Biochemist: The target is ion transport peptide from Cucujiformia: MSHRSSQSVRSTQAVWVCMALALVLQITSGSPANRSPLLSHHLAKRSFFDLQCKGVYDKSIFAKLDRICEDCYNLFREPSIHSLCRSQCFSTKYFKGCVESLLMVEDWPKFEKMIDYLAK

The starting antibody Fv is: VH: QVQLQQSGPRLVRPSQTLSLTCAISGDSVSNNYFSWSWIRQSPSRGLEWLGRTFYINRWHNDYAVSVKSRITVNPDTSRNQFTLQLNSVTPEDTALYYCARTRAFIIPIGYRPGEYWGQGTLVTVSS VL: QSALTQPASVSGSPGQSITISCTGTSSNIYISNYVNWYQQHPDKAPKVLLYEISKRASGVSSRFSGSKSGNTASLTISGLQAEDQADYHCSSYAFPRKVVFGGGTKLTVL

Computed backbone of the complex, before any changes:
């Protein structure tokens, strides 16, 4: 079917929601179970220090913030977005911009607390 | 076939509200593959994006900083249209106003952008 | 004072190639893959030529091509024809959620 889709509003909405959820929920665990959870922990903890996070390392919080930056990269498809989003322990305007671009700005107070926990 | 038909007054007095309507045929204003935008054009500023509305789980709006305090873009699902309201207009708001179906903020998988523009409405703001 | 800077005018002869630049910033060109180009003939609405920097809209001739380097996107028209005489506009989805336009370029075919 090469025509512009004439999908119904519900059908179009369902397709869009599935694609957006795939982007938002796309974590490395979406494929078969992670092959090296312990290796993933070591790489994440090293990244925590490399990003100059000076607070408390928490695997779950770090992974959630890092997922935001990965999803933002998938939205814009520009490699520099990922590094800008993560820089200074997720504390620059690029992280908040990514949250806005992903339509998650309502959760900003929650993200801000997560950043504070990792950074301070 | 998608068509956008604009309507609204062509003369508005300073300090009043400019209101324009864009009626959609061949698509739905709730189609979350697209967003519904207002763009204006003047000789001094060229094309200027004003804002948009779009539906992903709920209605969202994005507005240009230059007009954010004065603009509202509203969908109307029952009439399958969307509107522009620009408050407190001045002669600097005199322009040719377009409505458009533009790309959804998040890129649709498998679809090319199907961008359609309305015919344009020249709005003059003067006493 | 357009967010994106384009030359006000360019000219060329039939058969030549011309390039129109669109210069912005890190947030609106460099990190954006959503640069569009529009062609606008007198008294008509703009029509999409290119989207996502270099992808041609349906029915657009391969004479139109696009690229981006640093903060500058470029539209190139090869094999210039009289019907190419028009205004050309660039736009970008500027990070994080805004749209910006260039000031427009008038192309004259001599």
């Amino acid at each position: 079917m090469s025509h512009r889709s004439s999908q119904s509003v519900r059908s179009t909405q369902a397709v869009w929601v599935c694609m957006a959820l795939a982007l938002v929920l796309q974590i490395t665990s979406g494929s078969p179970a992670n092959r090296s959870p312990l290796l993933s922990h070591h790489l994440a903890k090293r990244s925590f220090f490399d990003l100059q996070c000076k607070g408390v390392y928490d695997k779950s919080i770090f992974a959630k913030l890092d997922r935001i930056c990965e999803d933002c990269y998938n939205l814009f498809r520009e490699p520099s977005i990922h590094s800008l989003c993560r820089s200074q322990c997720f504390s620059t305007k690029y992280f908040k911009g990514c949250v806005e671009s992903l339509l998650m700005v309502e959760d900003w107070p929650k993200f801000e607390k997560m950043i504070d926990y990792l950074a301070k | 076939q998608v068509q956008l038909q604009q309507s609204g007054p062509r003369l508005v007095r300073p300090s009043q509200t400019l209101s324009l309507t864009c009626a959609i045929s061949g698509d739905s204003v709730s189609n979350n593959y697209f967003s519904w935008s207002w763009i204006r054009q003047s000789p001094s500023r060229g094309l200027e994006w004003l804002g948009r509305t779009f539906y992903i789980n709920r209605w969202h709006n994005d507005y240009a900083v230059s007009v954010k305090s004065r603009i509202t873009v509203n969908p109307d699902t029952s009439r399958n249209q969307f509107t522009l309201q620009l408050n407190s207009v001045t002669p600097e708001d005199t322009a040719l106003y377009y409505c458009a179906r533009t790309r959804a903020f998040i890129i649709p998988i498998g679809y090319r952008p199907g961008e359609y523009w309305g015919q344009g409405t020249l709005v003059t703001v003067s006493s | 004072q357009s967010a994106l800077t384009q030359p006000a005018s360019v000219s060329g002869s039939p058969g030549q190639s011309i390039t129109i630049s669109c210069t912005g910033t890190s947030s609106n060109i460099y990190i954006s893959n959503y640069v569009n180009w529009y062609q606008q003939h007198p008294d008509k609405a703009p029509k999409v030529l290119l989207y996502e920097i270099s992808k041609r809209a349906s029915g657009v001739s391969s004479r139109f091509s696009g690229s981006k380097s640093g903060n500058t996107a470029s539209l190139t028209i090869s094999g210039l024809q009289a019907e190419d005489q028009a205004d050309y506009h660039c736009s970008s989805y500027a990070f994080p959620r805004k749209v910006v336009f260039g000031g427009g370029t008038k192309l004259t075919v001599l």

Structural biologist: Every structure and effect described here comes from computational prediction, not measurement.

Biochemist: Numbering sequentially along each chain, light-chain F95 sits among target F76, I81, Y94, G97 and C98. What does F95W do?

Structural biologist: Computed binding goes down, and the antibody cannot be placed reliably. Tryptophan is probably too bulky for this hydrophobic pocket.

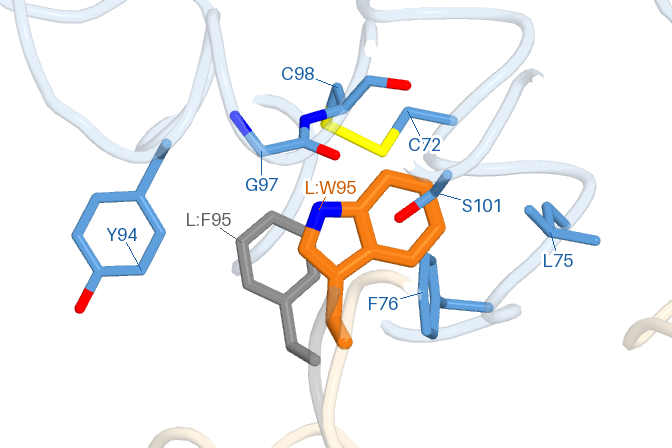
Light-chain F95W is overlaid near target F76, Y94 and C98, with the old side chain gray, the new one orange and target residues blue. Only one of the repeated predictions is pictured each time, with dashes for its possible hydrogen bonds; only those that persist from model to model count as bonds in the text.

Biochemist: Light-chain N33 hydrogen-bonds to the target backbone at F76 and R77. How does N33G fare?

Structural biologist: It is a poorer predicted binder, with an uncertain binding mode. Glycine has no amide side chain for such bonds and may also loosen the loop.

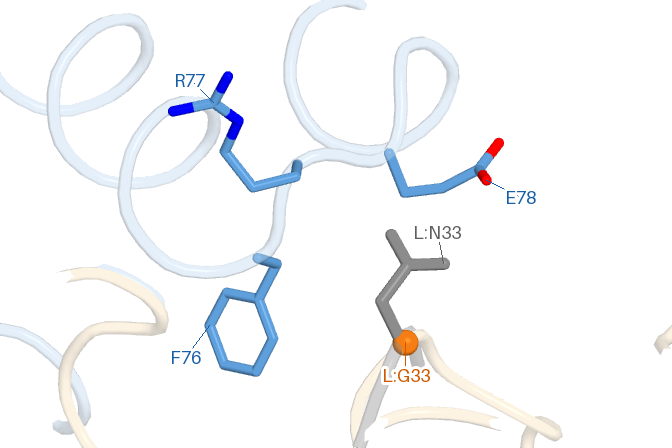
Light-chain N33G is overlaid beside target F76, R77 and E78.

Biochemist: Heavy-chain I109 rests against target M19. What about I109Q?

Structural biologist: This candidate is expected to be a stronger binder and becomes the baseline. The glutamine has no lasting target contact, and heavy-chain I56 and I106 leave target W16. Light-chain E52 gains a salt bridge to target R77, although light-chain K55 brings a like charge nearby. Releasing the hydrophobic contacts may let the antibody settle better around R77.

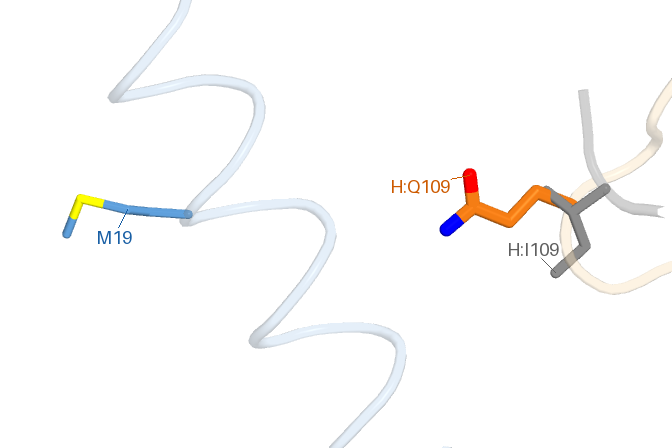
Heavy-chain I109Q is shown with target M19.

Biochemist: Light-chain P96 touches target G97, and its backbone hydrogen-bonds to target S101. What happens with P96S?

Structural biologist: Computed binding goes down sharply, leaving no dependable arrangement. Proline's ring probably holds the loop in shape for those contacts.

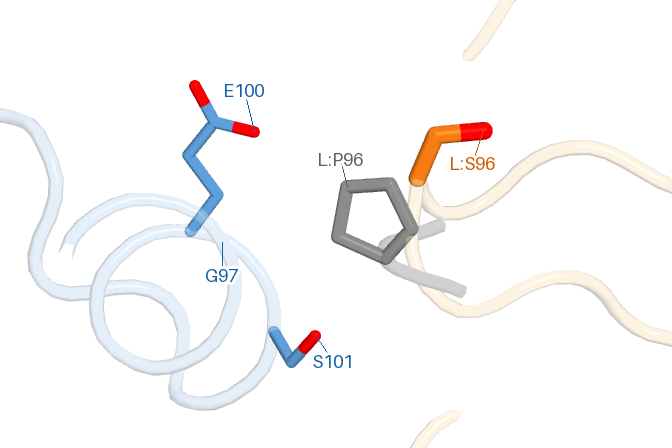
Light-chain P96S is overlaid near target G97, E100 and S101.

Biochemist: In the baseline, light-chain I31 lies against target E78. And I31Y?

Structural biologist: It is predicted to diminish binding. Tyrosine keeps E78 and reaches target S80, I81 and L84 as well, so the contacts do not explain the loss.

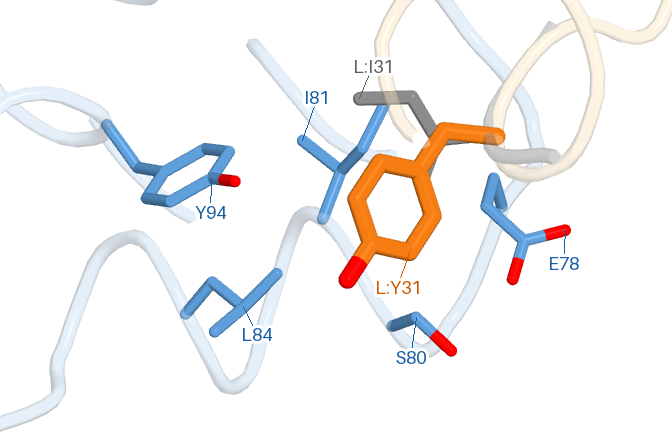
Light-chain I31Y is overlaid with target E78, S80, I81 and L84.

Biochemist: Light-chain R97 lies along target E100 and S101, hydrogen-bonding to the E100 backbone. What does R97L give?

Structural biologist: A far poorer predicted binder, whose position is unclear. Leucine is shorter and its side chain cannot donate a hydrogen bond, which likely matters at this polar spot.

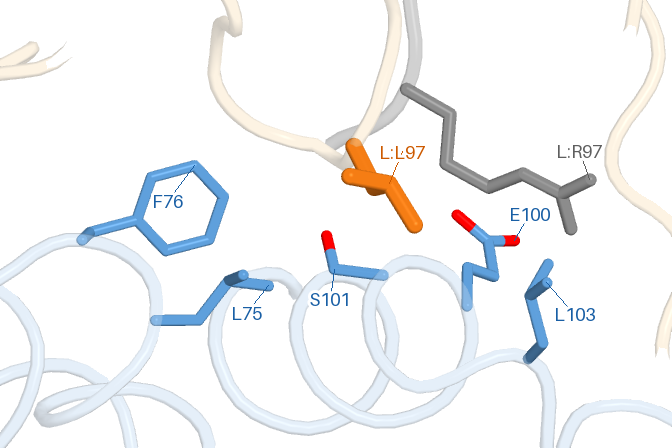
Light-chain R97L is shown with target E100, S101 and L103.

Biochemist: Heavy-chain R58 forms a salt bridge with target E106. How does R58N compare?

Structural biologist: Computed binding is about unchanged, and the baseline keeps arginine. Asparagine makes no consistent target contact, suggesting that the bridge is dispensable.

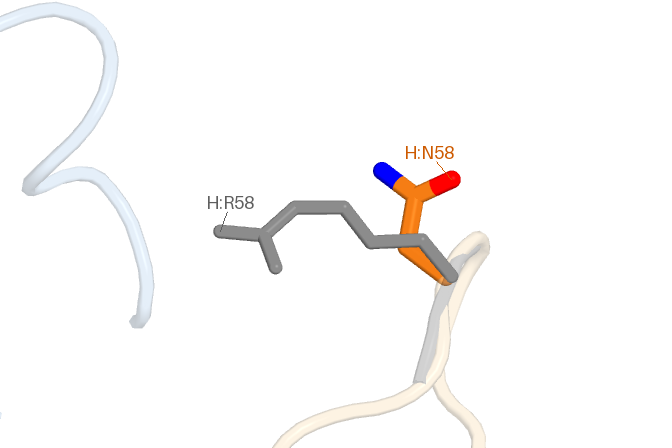
The old and new side chains of heavy-chain R58N are overlaid.

Biochemist: Heavy-chain F54 presses against target L103. What about F54Y?

Structural biologist: That candidate is expected to be a weaker binder. Tyrosine only grazes L103, and light-chain R97 loses its packing against target E100. The added hydroxyl may be a poor match for a nonpolar neighbor.

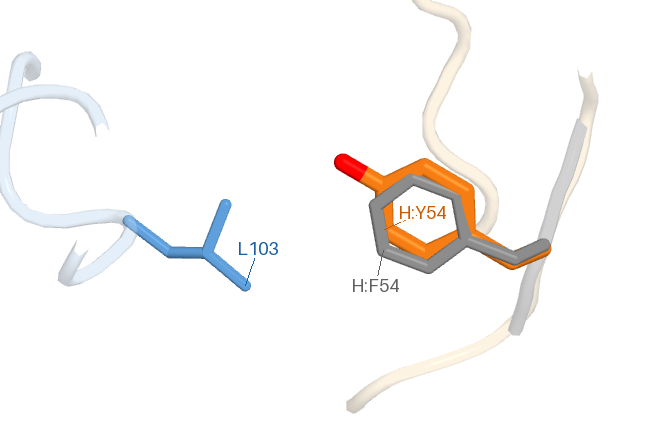
Heavy-chain F54Y is overlaid beside target L103.

Biochemist: Back at light-chain F95, in the pocket around target F76, I81 and Y94, what does F95S do?

Structural biologist: It is predicted to diminish binding greatly, and no clear docking emerges. Serine presumably leaves the pocket unfilled. Together with the tryptophan result, this suggests a space sized for phenylalanine.

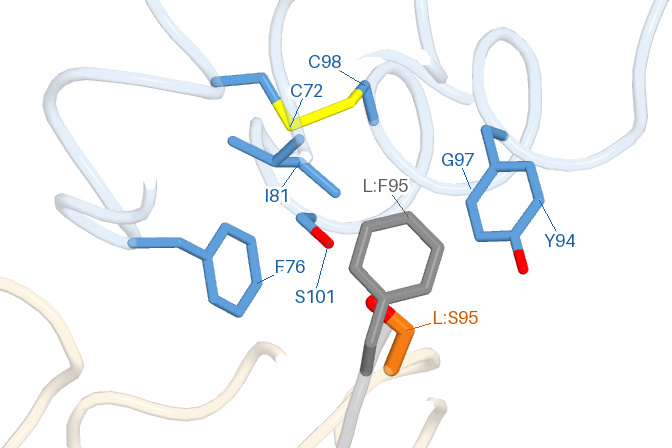
Light-chain F95S is overlaid among target F76, I81, Y94 and C98.

Biochemist: Heavy-chain I106 has no persistent target contact in the baseline. What follows from I106V?

Structural biologist: Computed binding goes up, so this change joins heavy-chain I109Q in the baseline. Valine nestles against target L103. Being one carbon smaller may let it fit there while staying hydrophobic.

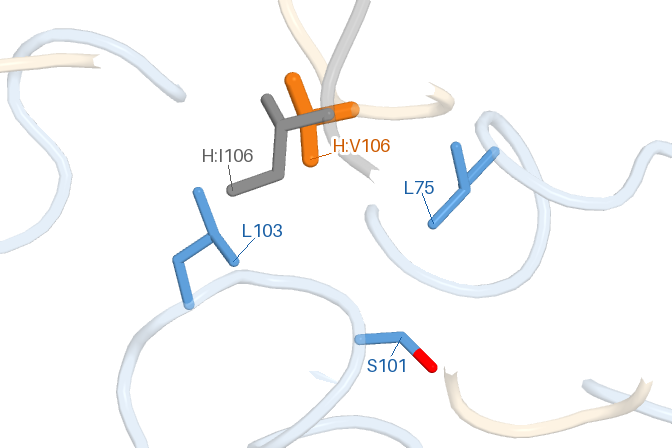
Heavy-chain I106V is shown with target L75, S101 and L103.

Biochemist: Heavy-chain R58 still pairs with target E106. How about R58H?

Structural biologist: It is a poorer predicted binder. Histidine hardly reaches E106, and the antibody shifts on the target. Since asparagine gives up the bridge at no apparent cost, the ring's fit or the shift is the likelier cause.

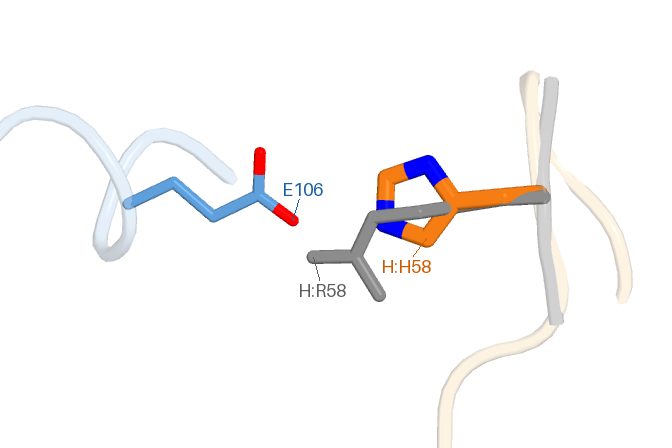
Heavy-chain R58H is overlaid beside target E106.

Biochemist: Light-chain P96 now touches target E100 as well as G97, keeping its backbone bond to target S101. What does P96S do on this baseline?

Structural biologist: Computed binding again goes down steeply, with no trustworthy placement. The apparent need for a rigid loop persists.

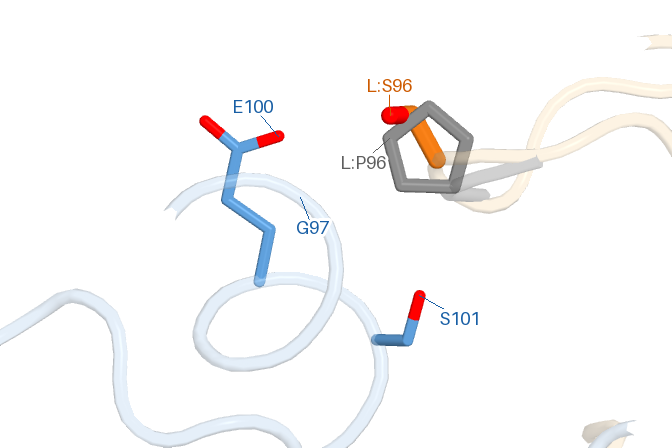
Light-chain P96S is overlaid with target G97, E100 and S101.

Biochemist: And light-chain P96Q, starting from those same contacts?

Structural biologist: It is expected to be a much weaker binder, also without a settled orientation. Both a short and a longer polar residue fare badly, which points to proline's backbone constraint.

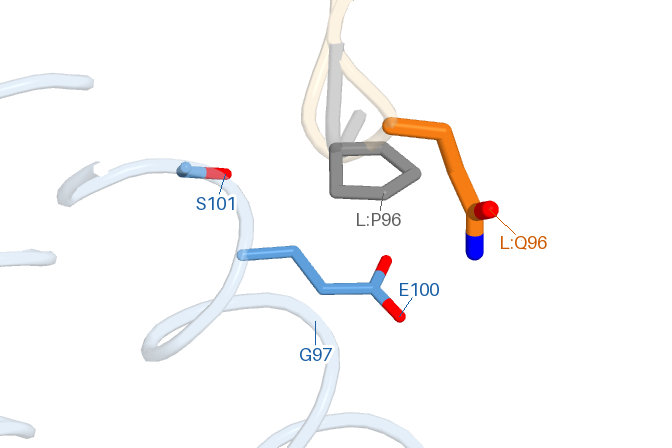
Light-chain P96Q is overlaid near target G97, E100 and S101.

Biochemist: Light-chain Y34 leans on target L75 and F76 and hydrogen-bonds to the L75 backbone. What happens with Y34L?

Structural biologist: It is predicted to boost binding and enters the baseline. Leucine keeps only the F76 contact. Light-chain N33 trades its earlier bond to target F76 for a backbone-to-backbone one, packs against target R77 and hydrogen-bonds to target E78, which light-chain I31 leaves. The smaller side chain may let this loop sit closer to the target.

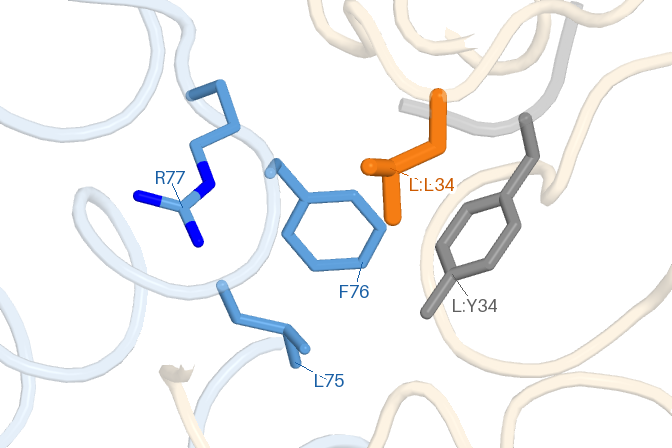
Light-chain Y34L is shown with target L75, F76 and R77.

Biochemist: Light-chain S32 just brushes target F76 and E78. What about S32Y?

Structural biologist: This is a much poorer predicted binder. Tyrosine merely skims E78, and the antibody moves. Light-chain I31 loses target Y94, and light-chain N33 loses its backbone bond to F76. The large ring probably displaces the loop.

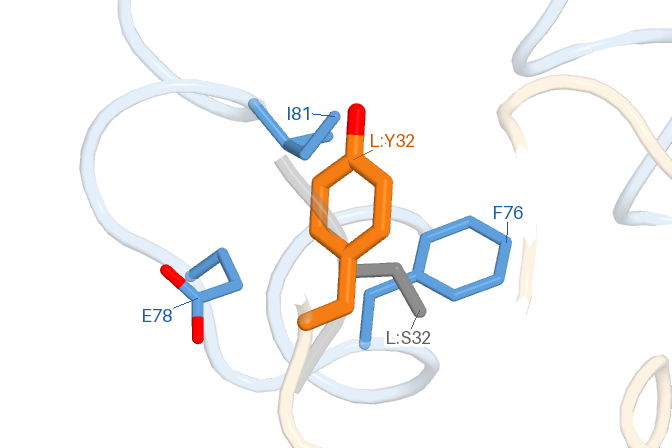
Light-chain S32Y is shown with target F76, E78 and I81.

Biochemist: Light-chain A94 makes glancing contact with target F76. How does A94V fare?

Structural biologist: Computed binding goes down a long way. Valine holds no stable target contact, and light-chain I31 again loses target Y94. Branching next to light-chain F95 may disturb how the loops fit together.

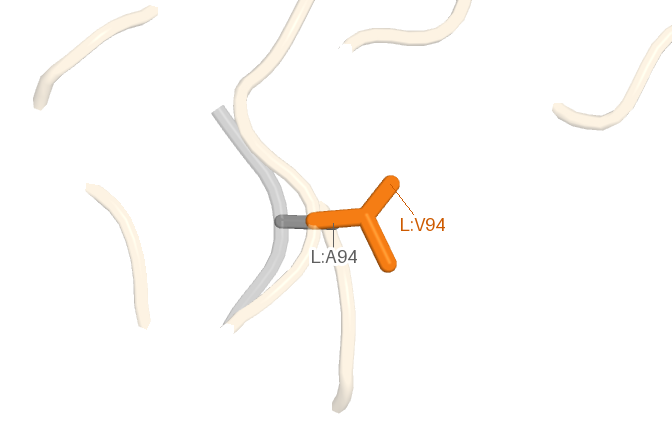
The old and new side chains of light-chain A94V are shown.

Biochemist: Which design comes out best overall?

Structural biologist: The one with heavy-chain I106V/I109Q and light-chain Y34L. It is expected to be a far stronger binder than the start, and its interface is predicted with confidence. Its sequence is: VH: QVQLQQSGPRLVRPSQTLSLTCAISGDSVSNNYFSWSWIRQSPSRGLEWLGRTFYINRWHNDYAVSVKSRITVNPDTSRNQFTLQLNSVTPEDTALYYCARTRAFVIPQGYRPGEYWGQGTLVTVSS VL: QSALTQPASVSGSPGQSITISCTGTSSNIYISNLVNWYQQHPDKAPKVLLYEISKRASGVSSRFSGSKSGNTASLTISGLQAEDQADYHCSSYAFPRKVVFGGGTKLTVL

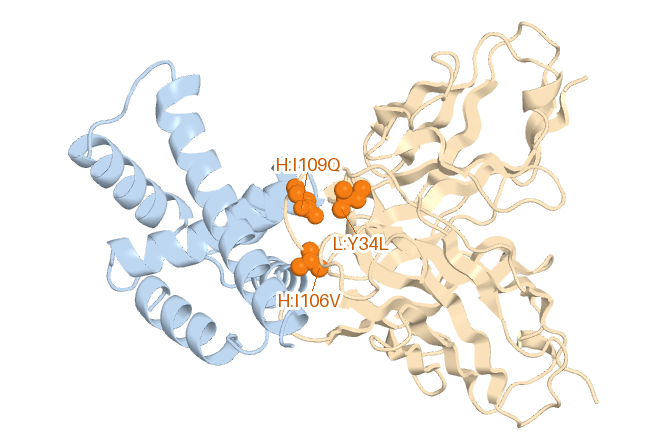
The final complex shows the target in pale blue and the antibody in pale orange, with changed side chains as orange spheres.

Biochemist: So what does this target want from a binder?

Structural biologist: The predictions favor closely fitted hydrophobic contacts bordered by hydrogen bonds. On the light chain, that means phenylalanine at 95 in the pocket around target F76, I81 and Y94, a rigid proline at 96, and arginine at 97 reaching the target E100 backbone. They also favor leucine at 34 against target F76, with asparagine at 33 bonding along target F76 to E78. Light-chain E52 and K68 form salt bridges with target R77 and E78, though no candidate tests them.

On the heavy chain, the predictions favor nonpolar F54 and compact V106 against target L103, alongside I56 and H60, and glutamine over isoleucine at 109. Position 58 accepts asparagine as readily as arginine, but histidine less well.

They argue against extra bulk at light-chain 31, 32 and 94, resizing light-chain F95, replacing light-chain P96, stripping the polar side chains from light-chain N33 or R97, and adding a hydroxyl to heavy-chain F54. Fit seems to matter more here than how much of the target one side chain touches.